The target is nitrogen regulatory protein P-II, from the Terrabacteria group.

Target sequence: MAENMKALFVIVNAGFSEQIVEVAQKHGARGATVIPARGTGKKFVKVLGIQYEPEREILLSVVEDEIAHKIAADVKENYGKATPTNGLCFILPVSDYLFKD

Starting antibody Fv, numbered sequentially along each chain: VH: QVQLVQSGAEVKKPGSSVKVSCKASGGTSNLYMTSWVRQAPGQGLEYLGYIIPVIDLDYYNEKFKGRVTITADKSTSTAYMELSSLRSEDTAVYYCARKVLIFPPGKPEPAVWGQGTMVTVSS VL: DVVMTQSPLSLPVTLGQPASISCRSSQSLLSRNGNNSLNWFQQRPGQSPRRLIYKGSIRASGVPDRFSGSGSGTDFTLKISRVEAEDVGVYYCMQDLRFPFTFGQGTKLEIK

Computed backbone of the complex, before any changes:
């Protein structure tokens, strides 16, 4: 069976992405990219049609499907809406993205 | 070895809109960010905003709030930047640039710029 | 917005000699992971910009090793060990830690 890699996006309040990098690494992620989202102001950040409060950070990691779901479950349980992190996860399919040679 | 090709130069009247396209070829990843940057004649670079199509995220420099719209067509690998209510000070070369968000460890981060699109706003 | 200040703004250099360009940011560009979110771009006359350095010190693909970046936090330097005729152009630093991403004013490098 071919490798079943997924793109895991975790949207968190600004300042909490590094904490979520650690969560991802605990479950086996090898790396992550942090994408700054809009700063302060009256506008919301919109991701996949859903509006969020300003001052967000977006963590992106590419991991096996099993690992993506483990990270998402951990975030939902321990860093969700009722916490300062206010994390939310998206798991999306990935085309062949590895830059070999 | 992604290449970005932008639409051709445009001459516009004040108050109108312009839509610049940026078509990518040669890339295989859906994990990319397309940025839009402009350069007025003889001046420096100014960042307009970006789009990450896979999560449908577009994000704008507040300086251009309400006048800039960035979109993408994933099926054609083409990004668009539309600037409305044009003024003479919007005369500039508009560039798209693409950055791959995840790349193999130890390899340089891939990034590429389009050739630029001159937009001239005059009466 | 993070203000990026370059010096000098004009840099005449004798062919074959070293060149150095300074970039200072109004805020630290050092992330919690220890990475500096600082890029250097080259724009040759009549061309689009091309990235030379990212993360403060890492050369982009295809960039000659005579280009190097150094510095951390708020103070960064781009060095060209031996200037060649093809190095003529404008050099920009750019921060990508805080949105909106911002550029320095540019440094025009010319051969004397």
């Amino acid at each position: 069976m071919a490798e079943n890699m997924k793109a895991l996006f975790v949207i968190v309040n600004a300042g909490f992405s590094e904490q979520i990098v650690e969560v991802a690494q605990k479950h086996g992620a090898r790396g992550a990219t942090v994408i700054p989202a809009r700063g302060t102001g009256k506008k919301f950040v919109k991701v996949l049609g859903i509006q969020y409060e300003p001052e967000r950070e977006i963590l992106l990691s590419v991991v096996e499907d099993e690992i993506a779901h483990k990270i998402a479950a951990d975030v939902k349980e321990n860093y969700g809406k009722a916490t300062p992190t206010n994390g939310l996860c998206f798991i999306l399919p990935v085309s062949d993205y590895l830059f070999k040679d | 070895q992604v290449q970005l090709v932008q639409s051709g130069a445009e001459v516009k009247k004040p108050g109108s809109s312009v839509k610049v396209s940026c078509k990518a070829s040669g890339g295989t990843s859906n994990l990319y960010m397309t940025s839009w940057v402009r350069q007025a004649p003889g001046q420096g670079l100014e960042y307009l905003g970006y789009i990450i199509p896979v999560i449908d995220l577009d994000y704008y420099n507040e300086k251009f709030k309400g006048r800039v719209t960035i979109t993408a067509d994933k099926s054609t690998s083409t990004a668009y930047m539309e600037l409305s209510s044009l003024r003479s000070e919007d005369t500039a070369v508009y560039y798209c640039a693409r950055k791959v968000l995840i790349f193999p460890p130890g390899k340089p981060e891939p990034a590429v710029w389009g050739q630029g699109t001159m937009v001239t706003v005059s009466s | 917005d993070v203000v990026m200040t370059q010096s000098p703004l004009s840099l005449p250099v004798t062919l074959g000699q070293p060149a150095s360009i300074s970039c200072r940011s109004s805020q630290s560009l050092l992330s919690r992971n220890g990475n500096n979110s600082l890029n250097w771009f080259q724009q040759r006359p009549g061309q689009s910009p091309r990235r030379l350095i990212y993360k403060g010190s890492i050369r982009a693909s295809g960039v000659p090793d005579r280009f190097s970046g150094s510095g951390s936090g708020t103070d960064f330097t781009l060095k060209i060990s031996r200037v060649e005729a093809e190095d003529v152009g404008v050099y920009y630093c750019m921060q990508d830690l805080r949105f909106p991403f911002t550029f320095g004013q540019g440094t025009k490098l010319e051969i004397k």

All structures and binding effects here come from computation, not measurement.

## Variant 1: Light-chain position 99

For the light-chain Phe99Leu variant, predicted affinity improves. In CDR-L3, phenylalanine only grazes target Pro36, whereas leucine rests against Pro36 and Ala37 and hydrogen-bonds through its backbone to Arg38. The smaller side chain probably lets the loop sit better, although the binder shifts and gives up some heavy-chain contacts. This variant becomes the incumbent, the design on which new mutations are made and judged.

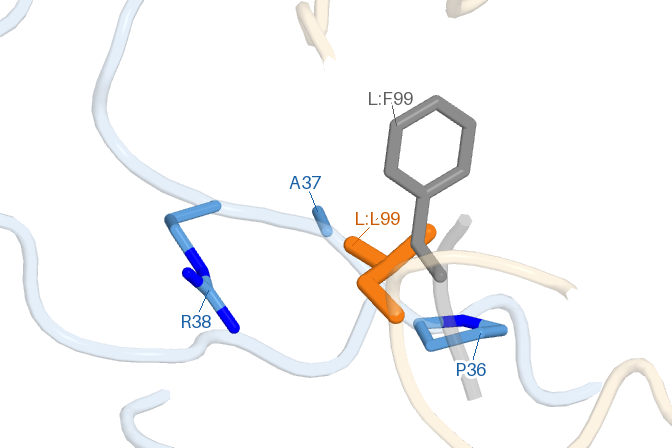
Light-chain Phe99Leu, with the old side chain gray, the new one orange, and target Pro36, Ala37 and Arg38 blue. Dashes in these pictures mark polar contacts in a single prediction; the text goes by what most predictions agree on, which may be fewer bonds.

## Variant 2: Light-chain position 99

With light-chain Leu99Ile introduced, computed affinity falls. Isoleucine still touches target Pro36 and Ala37, but the backbone hydrogen bond to Arg38 disappears. Branching closer to the main chain may disturb the geometry that bond needs.

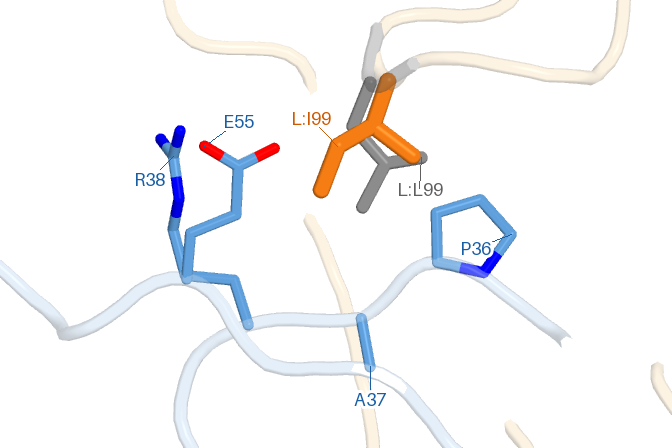
Light-chain Leu99Ile beside target Pro36, Ala37, Arg38 and Glu55.

## Variant 3: Heavy-chain positions 31 and 102

What heavy-chain Leu31Val and Ile102Leu produce is weaker predicted binding. In CDR-H1, the shorter valine keeps target Phe9 but loses Ala7. In CDR-H3, residue 102 trades target Leu60, Val62 and Phe99 for Ala7 and Leu98, and heavy-chain Leu101 also leaves Leu60. This hydrophobic surface seems sensitive to shape, though neither mutation can be blamed individually.

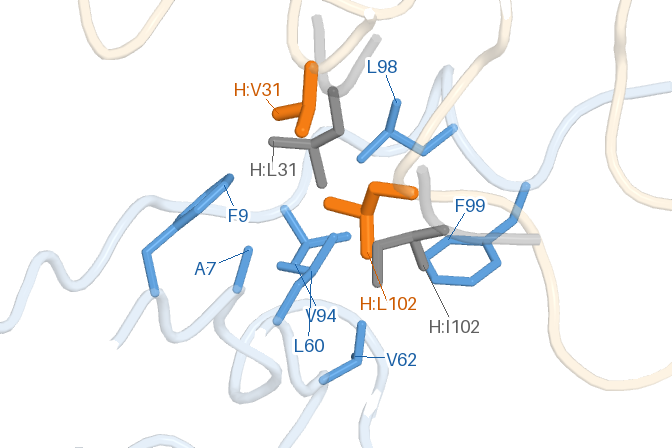
Heavy-chain Leu31Val and Ile102Leu among target Ala7, Phe9, Leu60, Val62, Leu98 and Phe99.

## Variant 4: Heavy-chain 59 and light-chain 33

Heavy-chain Tyr59Asn with light-chain Asn33Gln is predicted to be a wash. In CDR-H2, asparagine keeps tyrosine's contact with target Arg38, adds a hydrogen bond to that residue's backbone and reaches Ala37. In CDR-L1, glutamine settles against target Val34, which asparagine only brushes. These additions bring no clear benefit, so the incumbent stays.

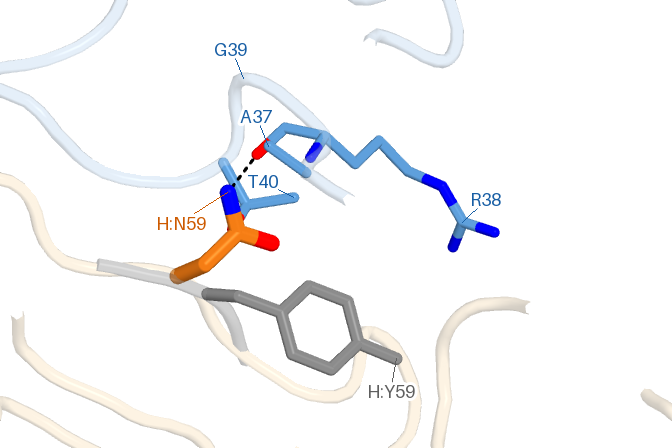
Heavy-chain Tyr59Asn beside target Ala37, Arg38, Gly39 and Thr40.

## Variant 5: Heavy-chain positions 54 and 59

If heavy-chain Val54Ile and Tyr59Asn are applied, binding is expected to stay flat. Isoleucine in CDR-H2 meets target Phe9 and Leu92 just as valine does, and Asn59 again bonds to the backbone of target Arg38. That bond may only repay the cost of removing water from its polar groups. Neither mutation is kept.

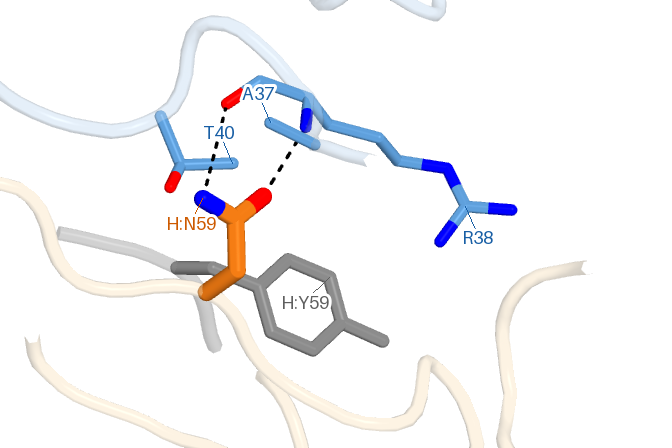
Heavy-chain Tyr59Asn with target Ala37, Arg38 and Thr40.

## Variant 6: Heavy-chain positions 50 and 58

For the variant with heavy-chain Tyr50Met and Asp58Tyr, both in CDR-H2, modelled affinity declines. Methionine loses tyrosine's hydrogen bond to the backbone of target Pro36 and finds no stable partner. Residue 58 exchanges a backbone hydrogen bond to target Thr40 for packing against Phe44 and Lys46. The binder moves, and light-chain Leu99 loses its bond to target Arg38. The losses plausibly outweigh the new contacts, but the two mutations' effects cannot be separated.

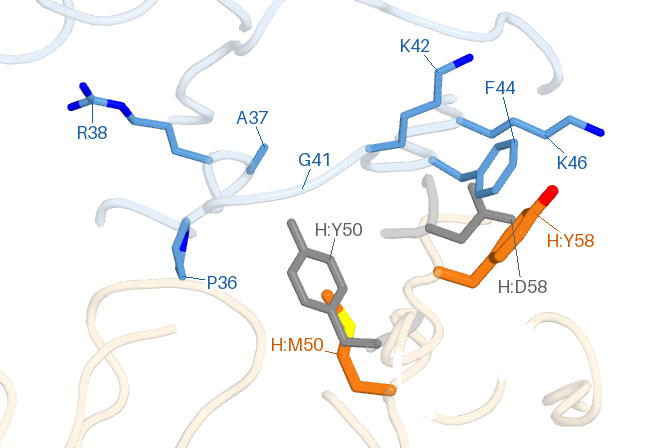
Heavy-chain Tyr50Met and Asp58Tyr near target Pro36, Arg38, Phe44 and Lys46.

## Variant 7: Heavy-chain positions 55 and 104

With heavy-chain Ile55Trp and Pro104Leu introduced, predicted affinity falls sharply. In the incumbent, Ile55 of CDR-H2 lies against target Phe9 and Phe90, while Pro104 of CDR-H3 skims target Leu98 and Phe99. The variant cannot be placed reliably, so its contacts are unknown. Tryptophan's bulk and the loss of proline's rigidity are both possible causes.

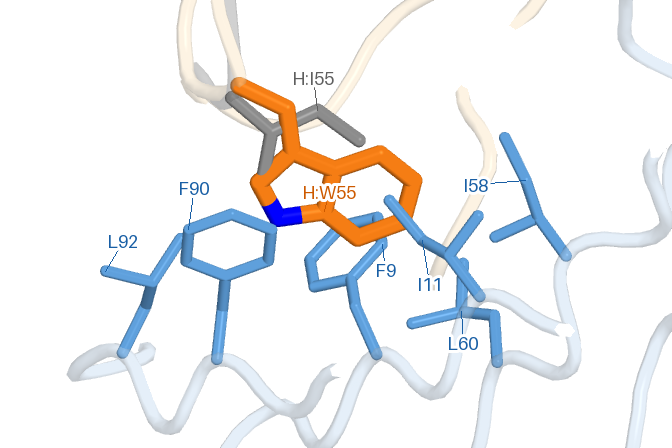
Heavy-chain Ile55Trp overlaid on the incumbent's pose, with target Phe9, Ile11, Ile58 and Phe90.

## Variant 8: Heavy-chain 57 and light-chain 98

Heavy-chain Leu57Asp and light-chain Arg98Lys produce much weaker computed binding. Leu57 in CDR-H2 contacts target Phe44 and Ile58, whereas Arg98 in CDR-L3 hardly reaches target Glu55. No dependable binding arrangement emerges for the variant. Placing a charge against nonpolar side chains is the likelier problem, though the pairing leaves this unproven.

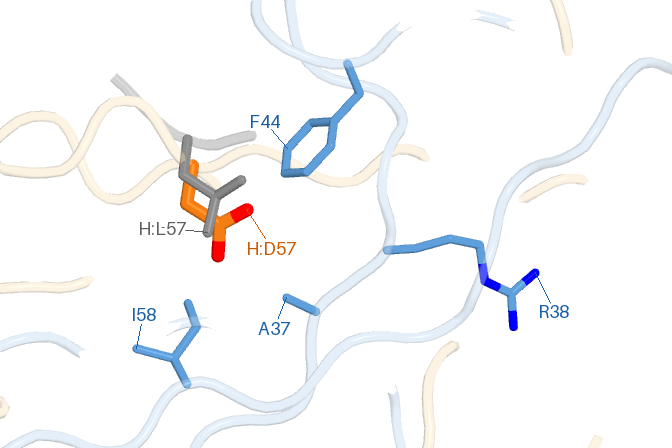
Heavy-chain Leu57Asp overlaid on the incumbent's pose, with target Ala37, Arg38, Phe44 and Ile58.

## Variant 9: Heavy-chain position 55

Heavy-chain Ile55Trp alone is predicted to impair binding. Tryptophan keeps target Phe9 but swaps Phe90 for Leu60, and the binder repositions, suggesting that the large ring fits poorly. A new salt bridge from light-chain Arg98 to target Glu57 does not compensate. The decline is milder than in variant 7, so Pro104Leu probably adds to the damage there.

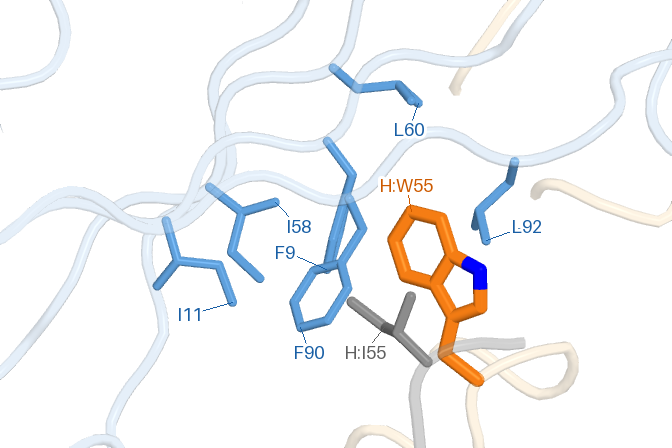
Heavy-chain Ile55Trp among target Phe9, Ile58, Leu60 and Phe90.

## Variant 10: Heavy-chain 57 and light-chain 33

If heavy-chain Leu57Ile and light-chain Asn33Met are applied, predicted affinity goes up. Residue 57 keeps target Ile58 and exchanges Phe44 for Ile11, while heavy-chain Ile55 also gains Ile58. Methionine lies against target Val21 and Val34, which asparagine scarcely touches. Both mutations plausibly improve hydrophobic fit, and neither can take sole credit. The pair joins light-chain Leu99 in the new incumbent.

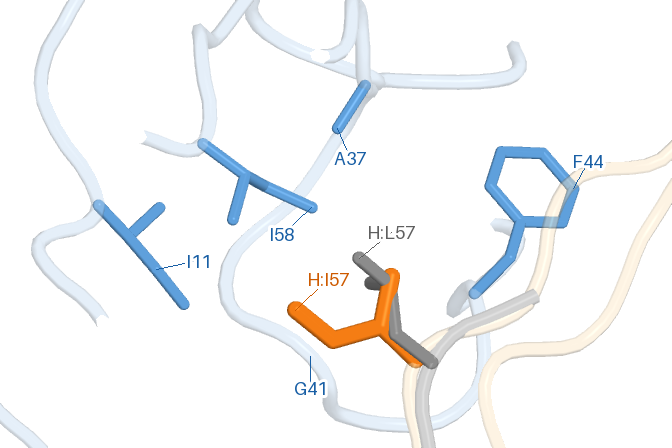
Heavy-chain Leu57Ile with target Ile11, Phe44 and Ile58.

## Variant 11: Light-chain position 99

For the light-chain Leu99Phe variant, computed affinity declines steeply. Phenylalanine touches target Pro36, Ala37 and Arg38, as leucine now does, but lacks the backbone hydrogen bond to Arg38. Light-chain Met33 also loses target Val34. Touching the same residues is apparently not enough without that bond.

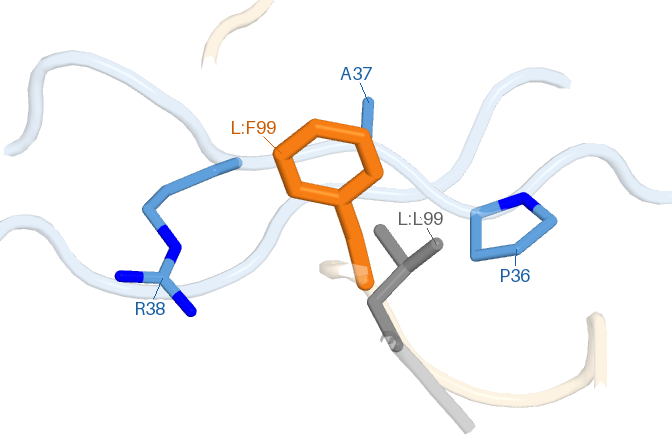
Light-chain Leu99Phe beside target Pro36, Ala37 and Arg38.

## Variant 12: Heavy-chain position 28

With heavy-chain Thr28Leu introduced, modelled affinity holds steady. In this comparison, either residue at this CDR-H1 position makes only glancing contact with target Ser95 and Tyr97, so leucine probably has little to bury. The incumbent keeps threonine.

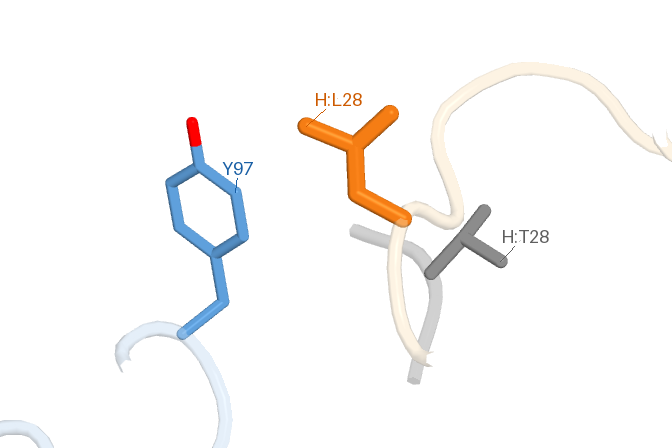
Heavy-chain Thr28Leu near target Tyr97.

## Variant 13: Light-chain position 99

What light-chain Leu99Ile produces in the current incumbent is weaker predicted binding. Packing against target Pro36, Ala37 and Arg38 survives, but the backbone hydrogen bond is lost, as in variant 2. Heavy-chain Tyr59 and Leu101 also lose their packing against target Arg38 and Ile35, respectively. The preference for leucine over its isomer thus holds in both backgrounds.

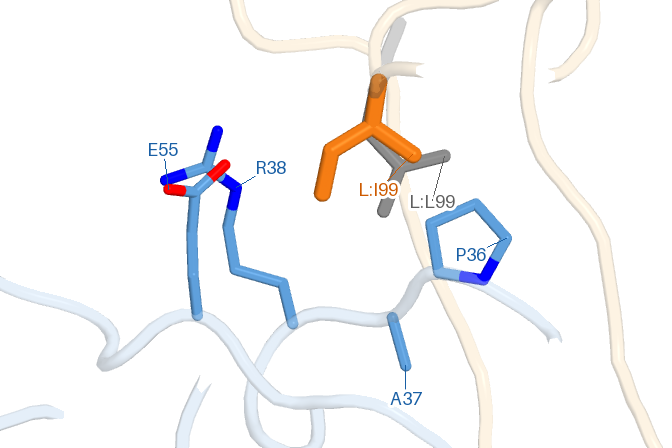
Light-chain Leu99Ile with target Pro36, Ala37, Arg38 and Glu55.

## Variant 14: Heavy-chain 57 and light-chain 99

Heavy-chain Ile57Leu with light-chain Leu99Phe is predicted to impair binding severely. The binder shifts, and residue 57 keeps target Ile58 but loses Ile11. Phenylalanine merely skirts target Pro36, Arg38 and Gly39, without the backbone hydrogen bond. Because Leu99Phe alone is already very costly, this says little about position 57.

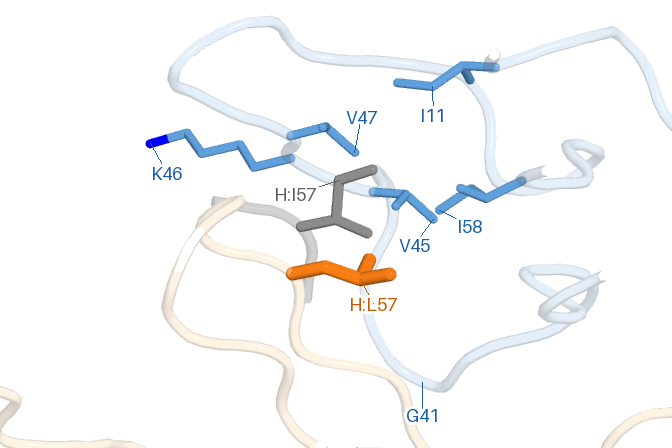
Heavy-chain Ile57Leu near target Ile11, Val45, Val47 and Ile58.

## Variant 15: Light-chain position 99

If light-chain Leu99Met is applied, affinity is expected to go down. Methionine retains only target Pro36, giving up Ala37, Arg38 and the backbone hydrogen bond. A salt bridge gained between light-chain Arg32 and target Glu18 does not make up the difference. The site appears to need leucine's shape as well as its hydrophobicity.

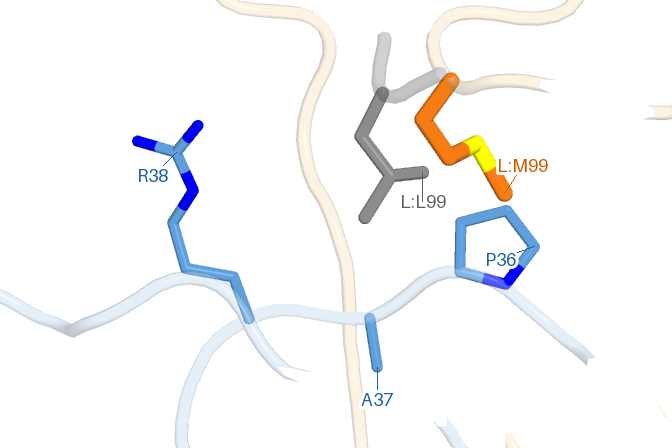
Light-chain Leu99Met beside target Pro36, Ala37 and Arg38.

## Variant 16: Heavy-chain position 50

For the heavy-chain Tyr50Val variant, predicted affinity drops sharply. Tyrosine hydrogen-bonds to the backbone of target Pro36, and with valine the complex cannot be modelled with confidence. Like methionine in variant 6, valine has neither ring nor hydroxyl, which suggests that tyrosine's reach and hydrogen bond help anchor the binder.

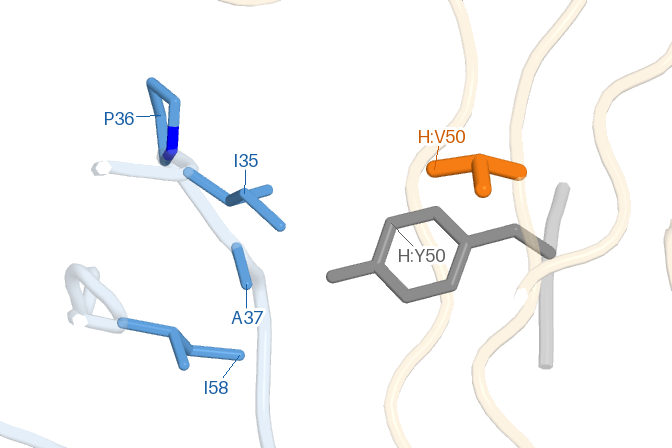
Heavy-chain Tyr50Val with target Ile35, Pro36, Ala37 and Ile58.

## Variant 17: Heavy-chain position 103

With heavy-chain Phe103Val introduced, computed affinity rises. This CDR-H3 residue goes from grazing target Leu98 to grazing Phe99, so its own contacts do not explain the gain. The effect may be indirect: heavy-chain Ser29 now meets target Asp96, and heavy-chain Asn30 hydrogen-bonds with target Ser95, although some packing against target Phe90 and Arg38 is lost. The variant becomes the incumbent.

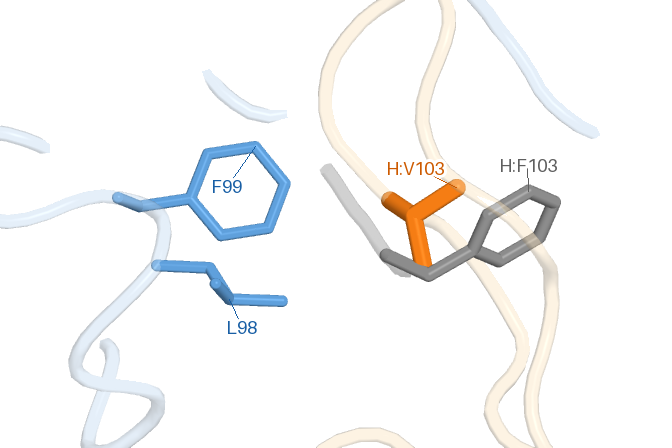
Heavy-chain Phe103Val near target Leu98 and Phe99.

## What the predictions favor

The best design overall is variant 17, carrying heavy-chain Leu57Ile and Phe103Val with light-chain Asn33Met and Phe99Leu. Its predicted binding is far better than that of the starting design.

Final sequence: VH: QVQLVQSGAEVKKPGSSVKVSCKASGGTSNLYMTSWVRQAPGQGLEYLGYIIPVIDIDYYNEKFKGRVTITADKSTSTAYMELSSLRSEDTAVYYCARKVLIVPPGKPEPAVWGQGTMVTVSS VL: DVVMTQSPLSLPVTLGQPASISCRSSQSLLSRMGNNSLNWFQQRPGQSPRRLIYKGSIRASGVPDRFSGSGSGTDFTLKISRVEAEDVGVYYCMQDLRLPFTFGQGTKLEIK

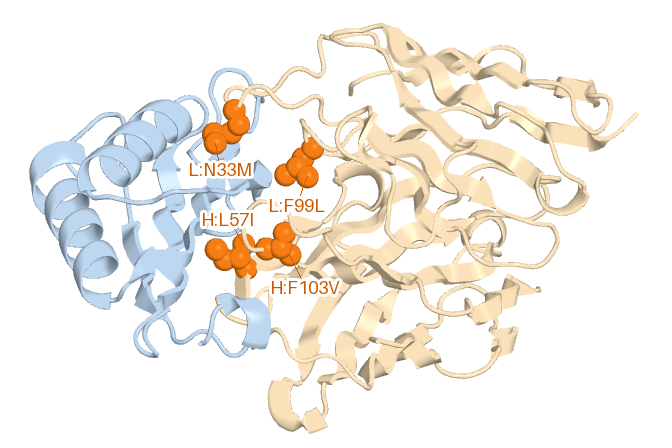
The final complex, with the target pale blue, the binder pale orange and side chains that differ from the start as orange spheres.

Along target Pro36 to Arg38, the predictions favor leucine at light-chain 99, with its backbone hydrogen bond, and tyrosine at heavy-chain 50, bonded to the target's main chain.

On the target's hydrophobic strands, around Phe9, Ile11, Ile35, Ile58 and Leu60, they favor aliphatic side chains: heavy-chain Leu31, Ile52, Val54, Ile55, Ile57, Leu101 and Ile102. Light-chain Met33, favored together with heavy-chain Ile57, extends this packing to target Val21 and Val34. Polar contacts from heavy-chain Asn30 to target Ser95 and from light-chain Arg32 to target Glu18 supplement it, and valine is preferred to phenylalanine at heavy-chain 103.

The predictions argue against phenylalanine, isoleucine or methionine at light-chain 99, removing heavy-chain Tyr50, and tryptophan at heavy-chain 55. Less certainly, paired mutations warn against a charge at heavy-chain 57, replacing heavy-chain Pro104, and even conservative reshaping of heavy-chain 31 and 102.